# Fitting a minibinder to a helical face of a Nocardia protein

The surface this binder covers is mostly helical, with water-avoiding side chains lying among polar and charged ones. It belongs to a DUF6841 domain-containing protein from Nocardia, and the sequence shown may be just one domain of it.

Target: MNTSSTTELTTQISRWYESYLEALPGLLTGDLPTLFDYFAVPMLSVSSSGAVTLRNAAEVVNGYVTMFEAAHEAKRRRGVECGHTIRILNARAATISATWEWHDDDGNALAKIPYETLLADSGDGWRIVVITQLDPDLDAAVSPITLQSPSVRLGS

Starting binder, 93 residues: MSDDADRQLYLTEYAARIIAKGGKIFGNPEEFAEIVEEVLEEVFEKLEENPDLGESLSDEELSRYFNMRLMARLLESEDGEEFLAAFRAARRQ

Backbone model:
């Protein structure tokens, strides 16, 4: 491996993510100066509605405008991060799995949405190249971890 | 008093400041001013269509929303690639 250990890469991604979380209140209220510090051009946005390629900077900004307008129409004004997991894929790629609870202005929880993000470092820093909004019902139904083995008992 | 009139005045004055300061950067001052004015009209239409959006935004949030739409329009313009290149070059410094 050309870079240091997995521990060092995890630390880099953790620092990136904390910086991203610090920027989110501004980004969620339309503060654009830092948008391209965290989002790549091009990037892919995926949900159960489909996959949208954001091919250039204008498309990335327009995608963000659309998300901002939709969130406000749904009264989602604040996000609370409920936990995350970092997975290092290689020296230039990592995923962050995170669940966000979206609140209105009065603090009422409106939605709890899991996201998967793919980060990549193309030589000028880590950025989101894919963001996927997960379907909570499918996460509960599709557990890759454990299938119960059939139990067979003879002659009881 | 009308909260819509206050917001319109705020944004109109904000847009005027952007035109006064920003035309030198974008190459053609008259084209820049036209884009800013078009964005102002678009924001007024969106706020009228979605009263909850307008009512929930502070002045600062409203100006940020305006900036988002303006950025998108500038990046779509004939000079959009030049604008993006200058933006990226400034970030590297």
């Amino acid at each position: 491996m050309n870079t240091s250990s997995t521990t060092e890469l995890t630390t880099q991604i953790s620092r990136w993510y904390e910086s991203y979380l610090e920027a989110l209140p501004g980004l969620l209220t339309g503060d654009l100066p830092t948008l391209f510090d965290y989002f790549a051009v091009p990037m892919l946005s995926v949900s159960s509605s489909g996959a949208v390629t954001l091919r250039n900077a204008a498309e990335v900004v327009n995608g963000y405008v659309t998300m901002f307008e939709a969130a406000h129409e749904a009264k989602r004004r604040r996000g609370v991060e409920c936990g995350h997991t970092i997975r290092i894929l290689n020296a230039r790629a990592a995923t962050i799995s995170a669940t966000w609870e979206w609140h209105d202005d009065d603090g009422n929880a409106l939605a709890k949405i899991p996201y998967e993000t793919l980060l990549a470092d193309s030589g000028d820093g880590w950025r989101i190249v894919v963001i996927t909004q997960l379907d909570p019902d499918l996460d509960a139904a599709v557990s890759p971890i454990t299938l119960q083995s059939p139990s067979v008992r003879l002659g009881s | 008093m009308s909260d819509d009139a206050d917001r319109q005045l705020y944004l109109t004055e904000y847009a005027a400041r952007i035109i006064a300061k920003g035309g030198k950067i974008f190459g053609n001052p008259e084209e820049f001013a036209e884009i800013v004015e078009e964005v102002l009209e678009e924001v007024f239409e969106k706020l009228e269509e979605n009263p909850d959006l307008g009512e929930s935004l502070s002045d600062e949030e409203l100006s940020r929303y305006f900036n988002m739409r303006l950025m998108a329009r500038l990046l779509e313009s004939e000079d959009g690639e030049e604008f993006l290149a200058a933006f990226r070059a400034a970030r590297r410094q």

Nothing here is measured in a lab: every structure and every effect on binding is computed. Each mutant carries one or more swaps and is compared with the parent, the best design so far.

## Around the target's F36 and A57

Could L to F at position 84, with F to L at position 87, give the binder a tighter hold?

Result: Yes, the predicted hold is tighter. In the binder's helix 5, L84 only grazes the target's A57, whereas F84 rests against both A57 and F36. Position 87 gives up a faint touch on the target's P33, and the binder's R88 gains a salt bridge to D124, though it also nears the like-charged R127. The ring plausibly fills hydrophobic space better, but neither swap is tested alone. Both carry forward.

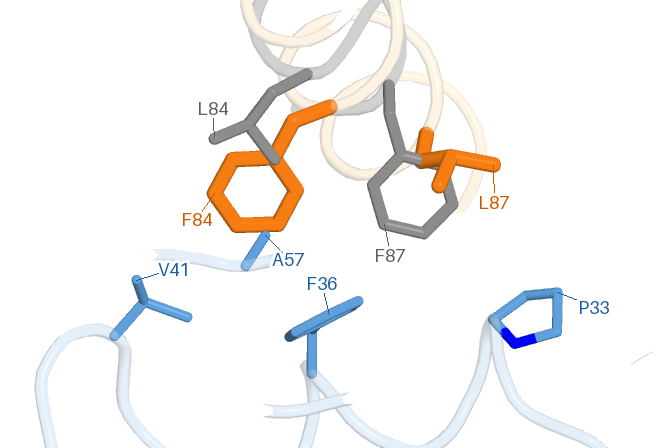
L to F at 84 and F to L at 87 near the target's P33, F36, V41 and A57, with old side chains gray, new ones orange and target residues blue. These views use one predicted model apiece and draw its polar contacts as dashes; the description keeps to bonds found in a majority of the models.

Would L to Y at position 75 tighten or loosen the grip?

Result: Loosen it sharply, the model predicts. Tyrosine at this helix 4 site reaches the same target residues as leucine: F36, A57, A58 and V61. But the binder's F84 loses F36 and A57, and its M71 loses V61, suggesting that the larger ring crowds out its neighbours.

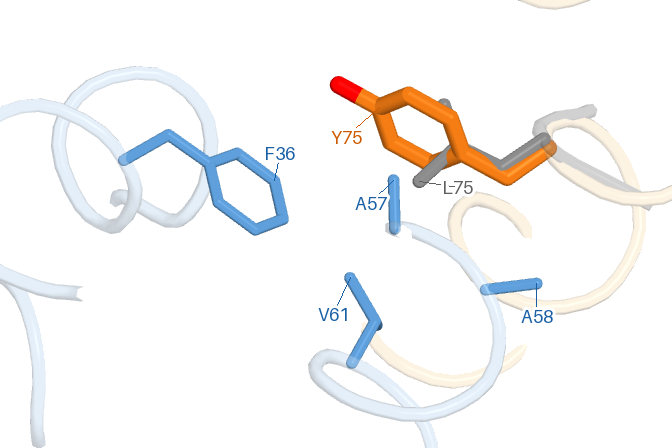
L to Y at 75, with the target's F36, A57, A58 and V61.

Is the mutant with L to A at position 75 and R to Y at position 91 an improvement?

Result: No, it is a large predicted step backward. The model cannot place this binder reliably, so its contacts are unknown. Alanine would probably underfill the space L75 occupies, and tyrosine cannot reproduce the salt bridge from R91 in helix 5 to the target's D37. Either could be responsible.

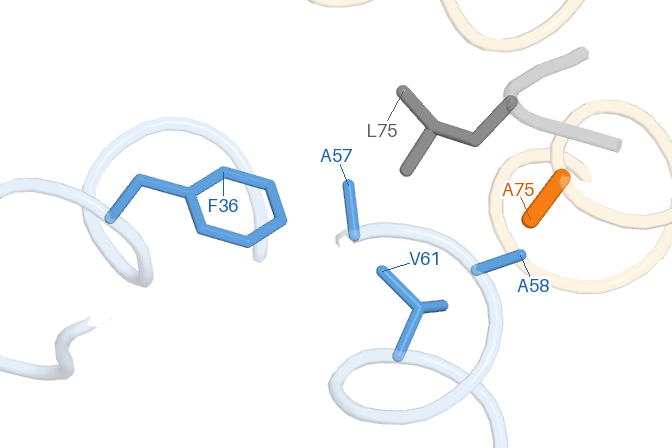
L to A at 75, with the target's F36, A57, A58 and V61.

## Polar contacts at the target's N62, T29 and D37

How do E to Q at position 61 and E to Y at position 76 affect binding strength?

Result: Predicted strength falls steeply. In the parent's helix 4, E61 forms a salt bridge with the target's R77, and E76 hydrogen-bonds to its N62. The mutant lacks both negative charges and has no trustworthy modelled position, leaving the cause open.

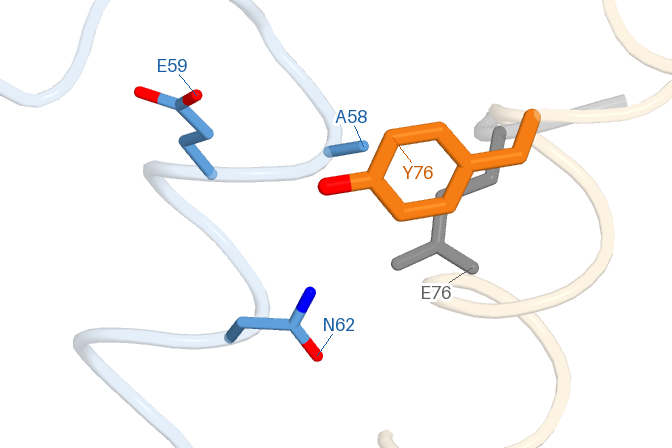
E to Y at 76, with the target's A58, E59 and N62.

What happens when the binder carries K to L at position 46 and R to Y at position 64?

Result: Predicted binding probably stays level. K46, in helix 2, only brushes the target's E69, so leucine has little to lose. In helix 4, tyrosine still leans on the target's T29 but drops arginine's hydrogen bond to that residue's backbone. The parent stays.

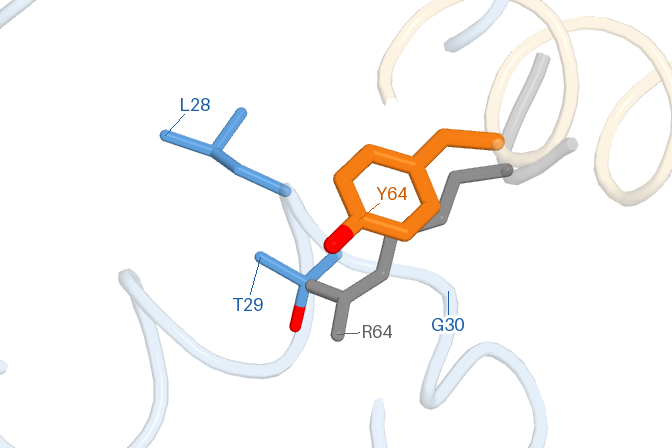
R to Y at 64, with the target's L28, T29 and G30.

Might E to L at position 76, on its own, be expected to weaken binding?

Result: Yes, much poorer binding is expected. Leucine touches the target's A58 but cannot hydrogen-bond to N62. The binder's M71 also loses the target's V61, and its L75 loses F36. The glutamate may help seat helix 4 so that these hydrophobic neighbours fit.

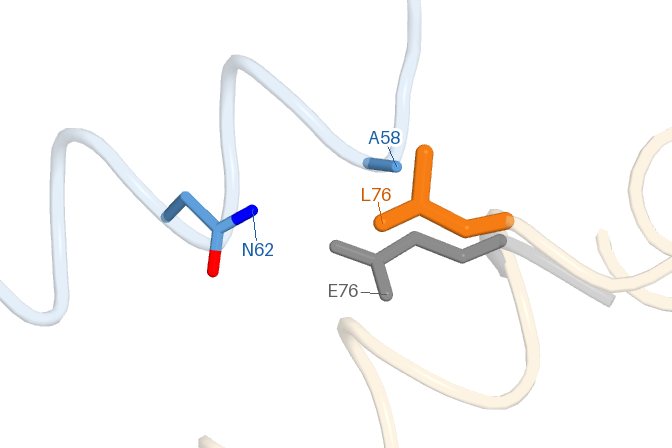
E to L at 76, with the target's A58 and N62.

Could R to W at position 91 give a firmer hold?

Result: No, the modelled hold is looser. Arginine lies along the target's P33 and T34, hydrogen-bonds to T34 and pairs with D37. Tryptophan lies against L32 and P33 with neither polar link, and the binder's L75 slips off the target's F36 and V61. Extra hydrophobic bulk seems a poor trade for charge here.

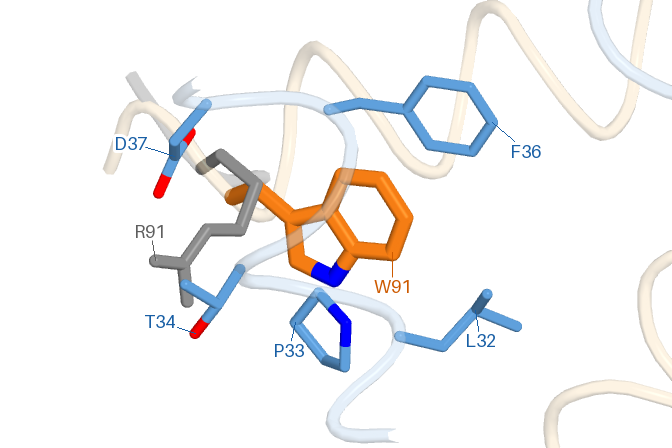
R to W at 91, with the target's L32, P33, T34, F36 and D37.

Would R to H at position 64 tighten or loosen the grip?

Result: Tighten it, by prediction. Histidine keeps both the contact with the target's T29 and the hydrogen bond to its backbone, and adds a contact with G30. A shorter hydrogen-bond donor may nestle closer to this turn of the chain. H64 joins the parent.

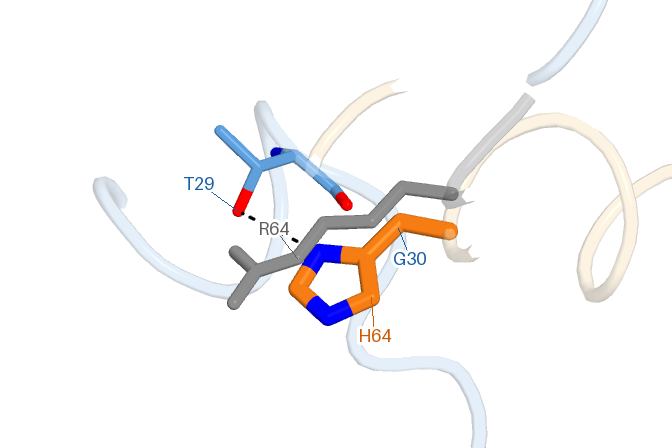
R to H at 64, with the target's T29 and G30.

## From the target's L32 across to F68 and H72

Do D to Y at position 52, E to G at position 61 and M to I at position 68 improve on the parent?

Result: No, the mutant is predicted to be on par. In helix 3, D52 has no lasting contact, while tyrosine reaches the target's H72, E73 and K75. Glycine at 61 forfeits the salt bridge to R77. Isoleucine at 68, in helix 4, meets the same target residues as methionine: L32, Y64, V65 and F68. Gains and losses may cancel, or each may matter little. None is kept from this mutant.

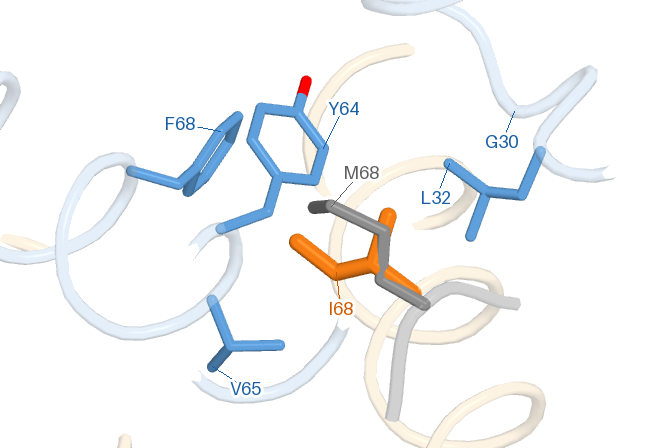
M to I at 68, with the target's G30, L32, Y64, V65 and F68.

What does H to N at position 64 do to binding strength?

Result: Computed strength is essentially unaffected. Asparagine reproduces histidine's contacts with the target's T29 and G30, including the backbone hydrogen bond. That suggests a compact donor suffices, ring or no ring. The parent keeps H64.

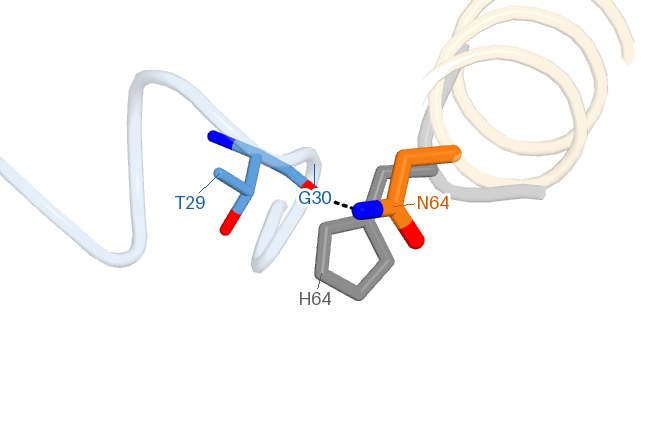
H to N at 64, with the target's T29 and G30.

What happens with Y to N at position 65 and N to E at position 67?

Result: Binding probably deteriorates badly, according to the model. The binder's Y65, in helix 4, lies against the target's F68 and E69 and hydrogen-bonds to E69. Asparagine keeps only the hydrogen bond, while glutamate at 67 gives up a marginal touch on L32. The binder's M68 also loses the target's F68, and its H64 loses the bond to T29. New contacts elsewhere do not compensate. The missing ring is a likely culprit, though it is not isolated.

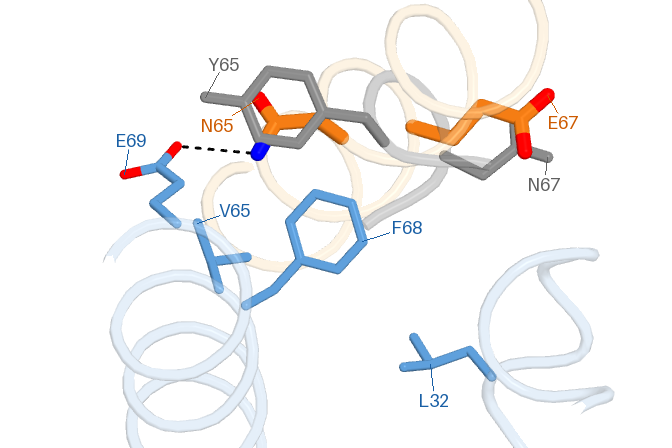
Y to N at 65 and N to E at 67, with the target's L32, V65, F68 and E69.

Might L to K at position 57, with E to Q at position 76, be expected to bind more poorly?

Result: Yes, far poorer binding is expected. No dependable bound structure emerges. In the parent, the loop residue L57 sits against the target's F68 and H72, where a charged lysine may fit badly. Glutamine at 76 could still hydrogen-bond in principle, but lacks glutamate's charge. The two effects cannot be separated.

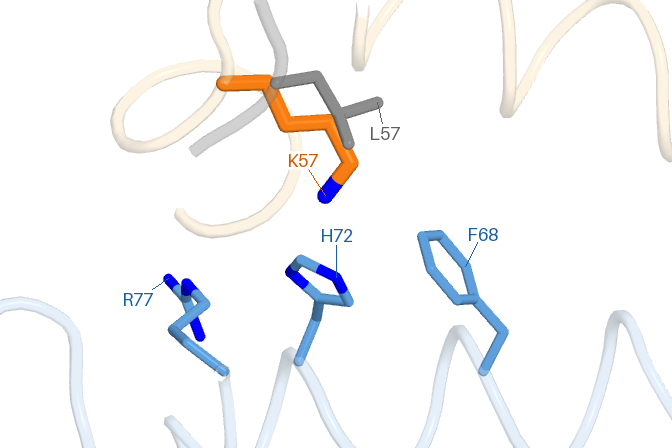
L to K at 57, with the target's F68, H72 and R77.

Could Y to F at position 65 give a tighter hold?

Result: No, the predicted hold is much looser. The model can no longer settle on where the binder sits. Phenylalanine lacks only the hydroxyl that bonds to the target's E69, so that group appears important. Since the asparagine mutant also fares badly, this position probably needs both ring and hydroxyl.

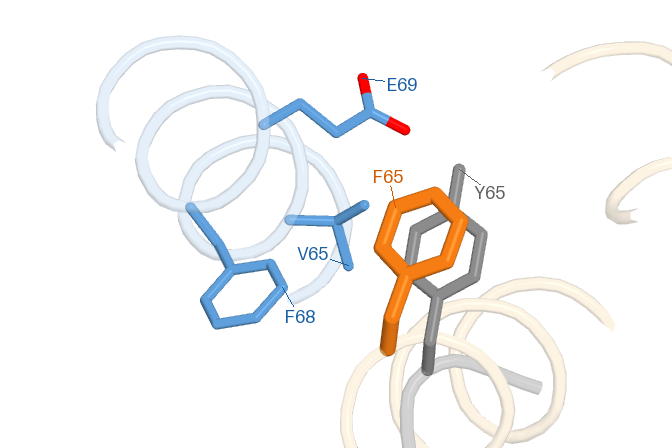
Y to F at 65, with the target's V65, F68 and E69.

Would S to A at position 2, M to I at position 68 and R to I at position 69 tighten or loosen the grip?

Result: Tighten it, the model predicts. Position 2, in a loop, makes no lasting contact either way, and I68 keeps methionine's partners. In helix 4, position 69 trades a salt bridge to the target's E69 for hydrophobic contact with V65. The binder's K46 now pairs with E69 and its R73 bonds to N62, although H64 loses its bond to T29. Covering V65 while another residue serves E69 may explain the gain, but no swap is isolated. All three carry forward.

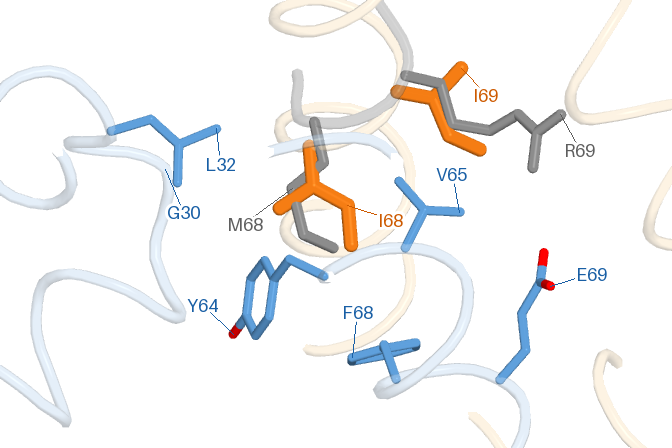
M to I at 68 and R to I at 69, with the target's G30, L32, Y64, V65, F68 and E69.

## The two flanks of the interface

Is the mutant with R to Q at position 73, F to L at position 84 and R to I at position 91 an improvement?

Result: No, it is a predicted step backward. None of the new side chains holds on to the target. Gone are R73's bond to N62, F84's fit against F36, V41 and A57, and R91's links to P33 and D37. The binder's L87 and R88 also lose P33 and D124, so helix 5 seems to disengage, though no single swap can be blamed.

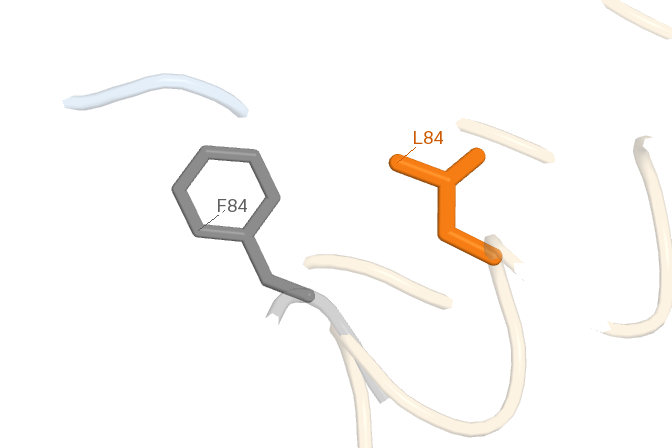
F to L at 84, with the old binder laid onto the new pose and no target residue near enough to draw.

How do L to M at position 57 and L to A at position 70 affect binding strength?

Result: Predicted strength is about the same. Methionine, similarly hydrophobic, keeps leucine's contacts with the target's F68 and H72. Position 70, in helix 4, stays clear of the target with either residue. The parent stands.

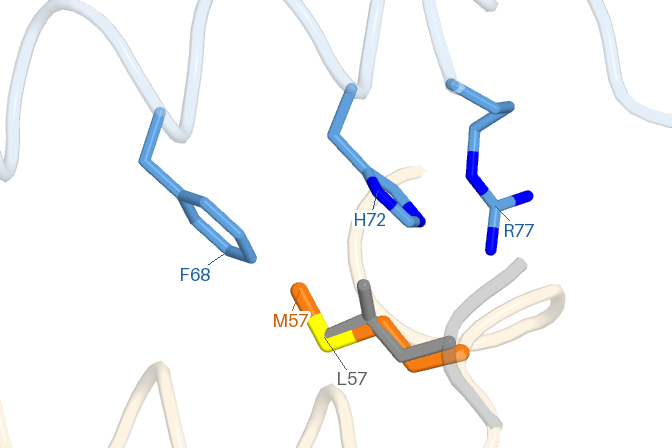
L to M at 57, with the target's F68, H72 and R77.

## What this surface wants

The best design carries A2, H64, I68, I69, F84 and L87. It is predicted to bind far better than the starting binder, with a confidently modelled interface.

Final binder: MADDADRQLYLTEYAARIIAKGGKIFGNPEEFAEIVEEVLEEVFEKLEENPDLGESLSDEELSHYFNIILMARLLESEDGEEFFAALRAARRQ

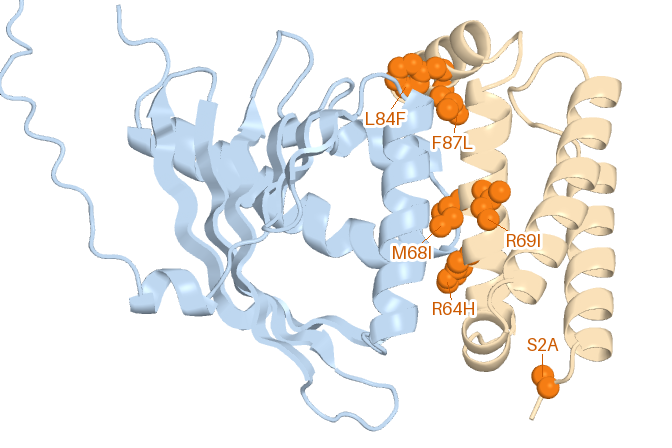
The final complex, with the target pale blue, the binder pale orange and side chains that differ from the start as orange spheres.

The predictions favor a closely fitted hydrophobic centre. Keep leucine at binder position 75 and, probably, phenylalanine at 84, both covering the target's F36 and A57. Methionine or isoleucine suits 68, leucine or methionine suits 57, and isoleucine at 69 can cover the target's V65.

Around that centre, they favor specific polar partners: tyrosine at 65 for the target's F68 and E69, glutamate at 76 for N62, arginine at 91 for D37, and a compact donor such as histidine or asparagine at 64, beside T29 and G30.

Avoid a bulky ring at 75, dropping the hydroxyl at 65, or trading the charges at 76 and 91 for hydrophobic side chains. Every mutant altering 65, 75, 76 or 91 is predicted to bind worse than its parent.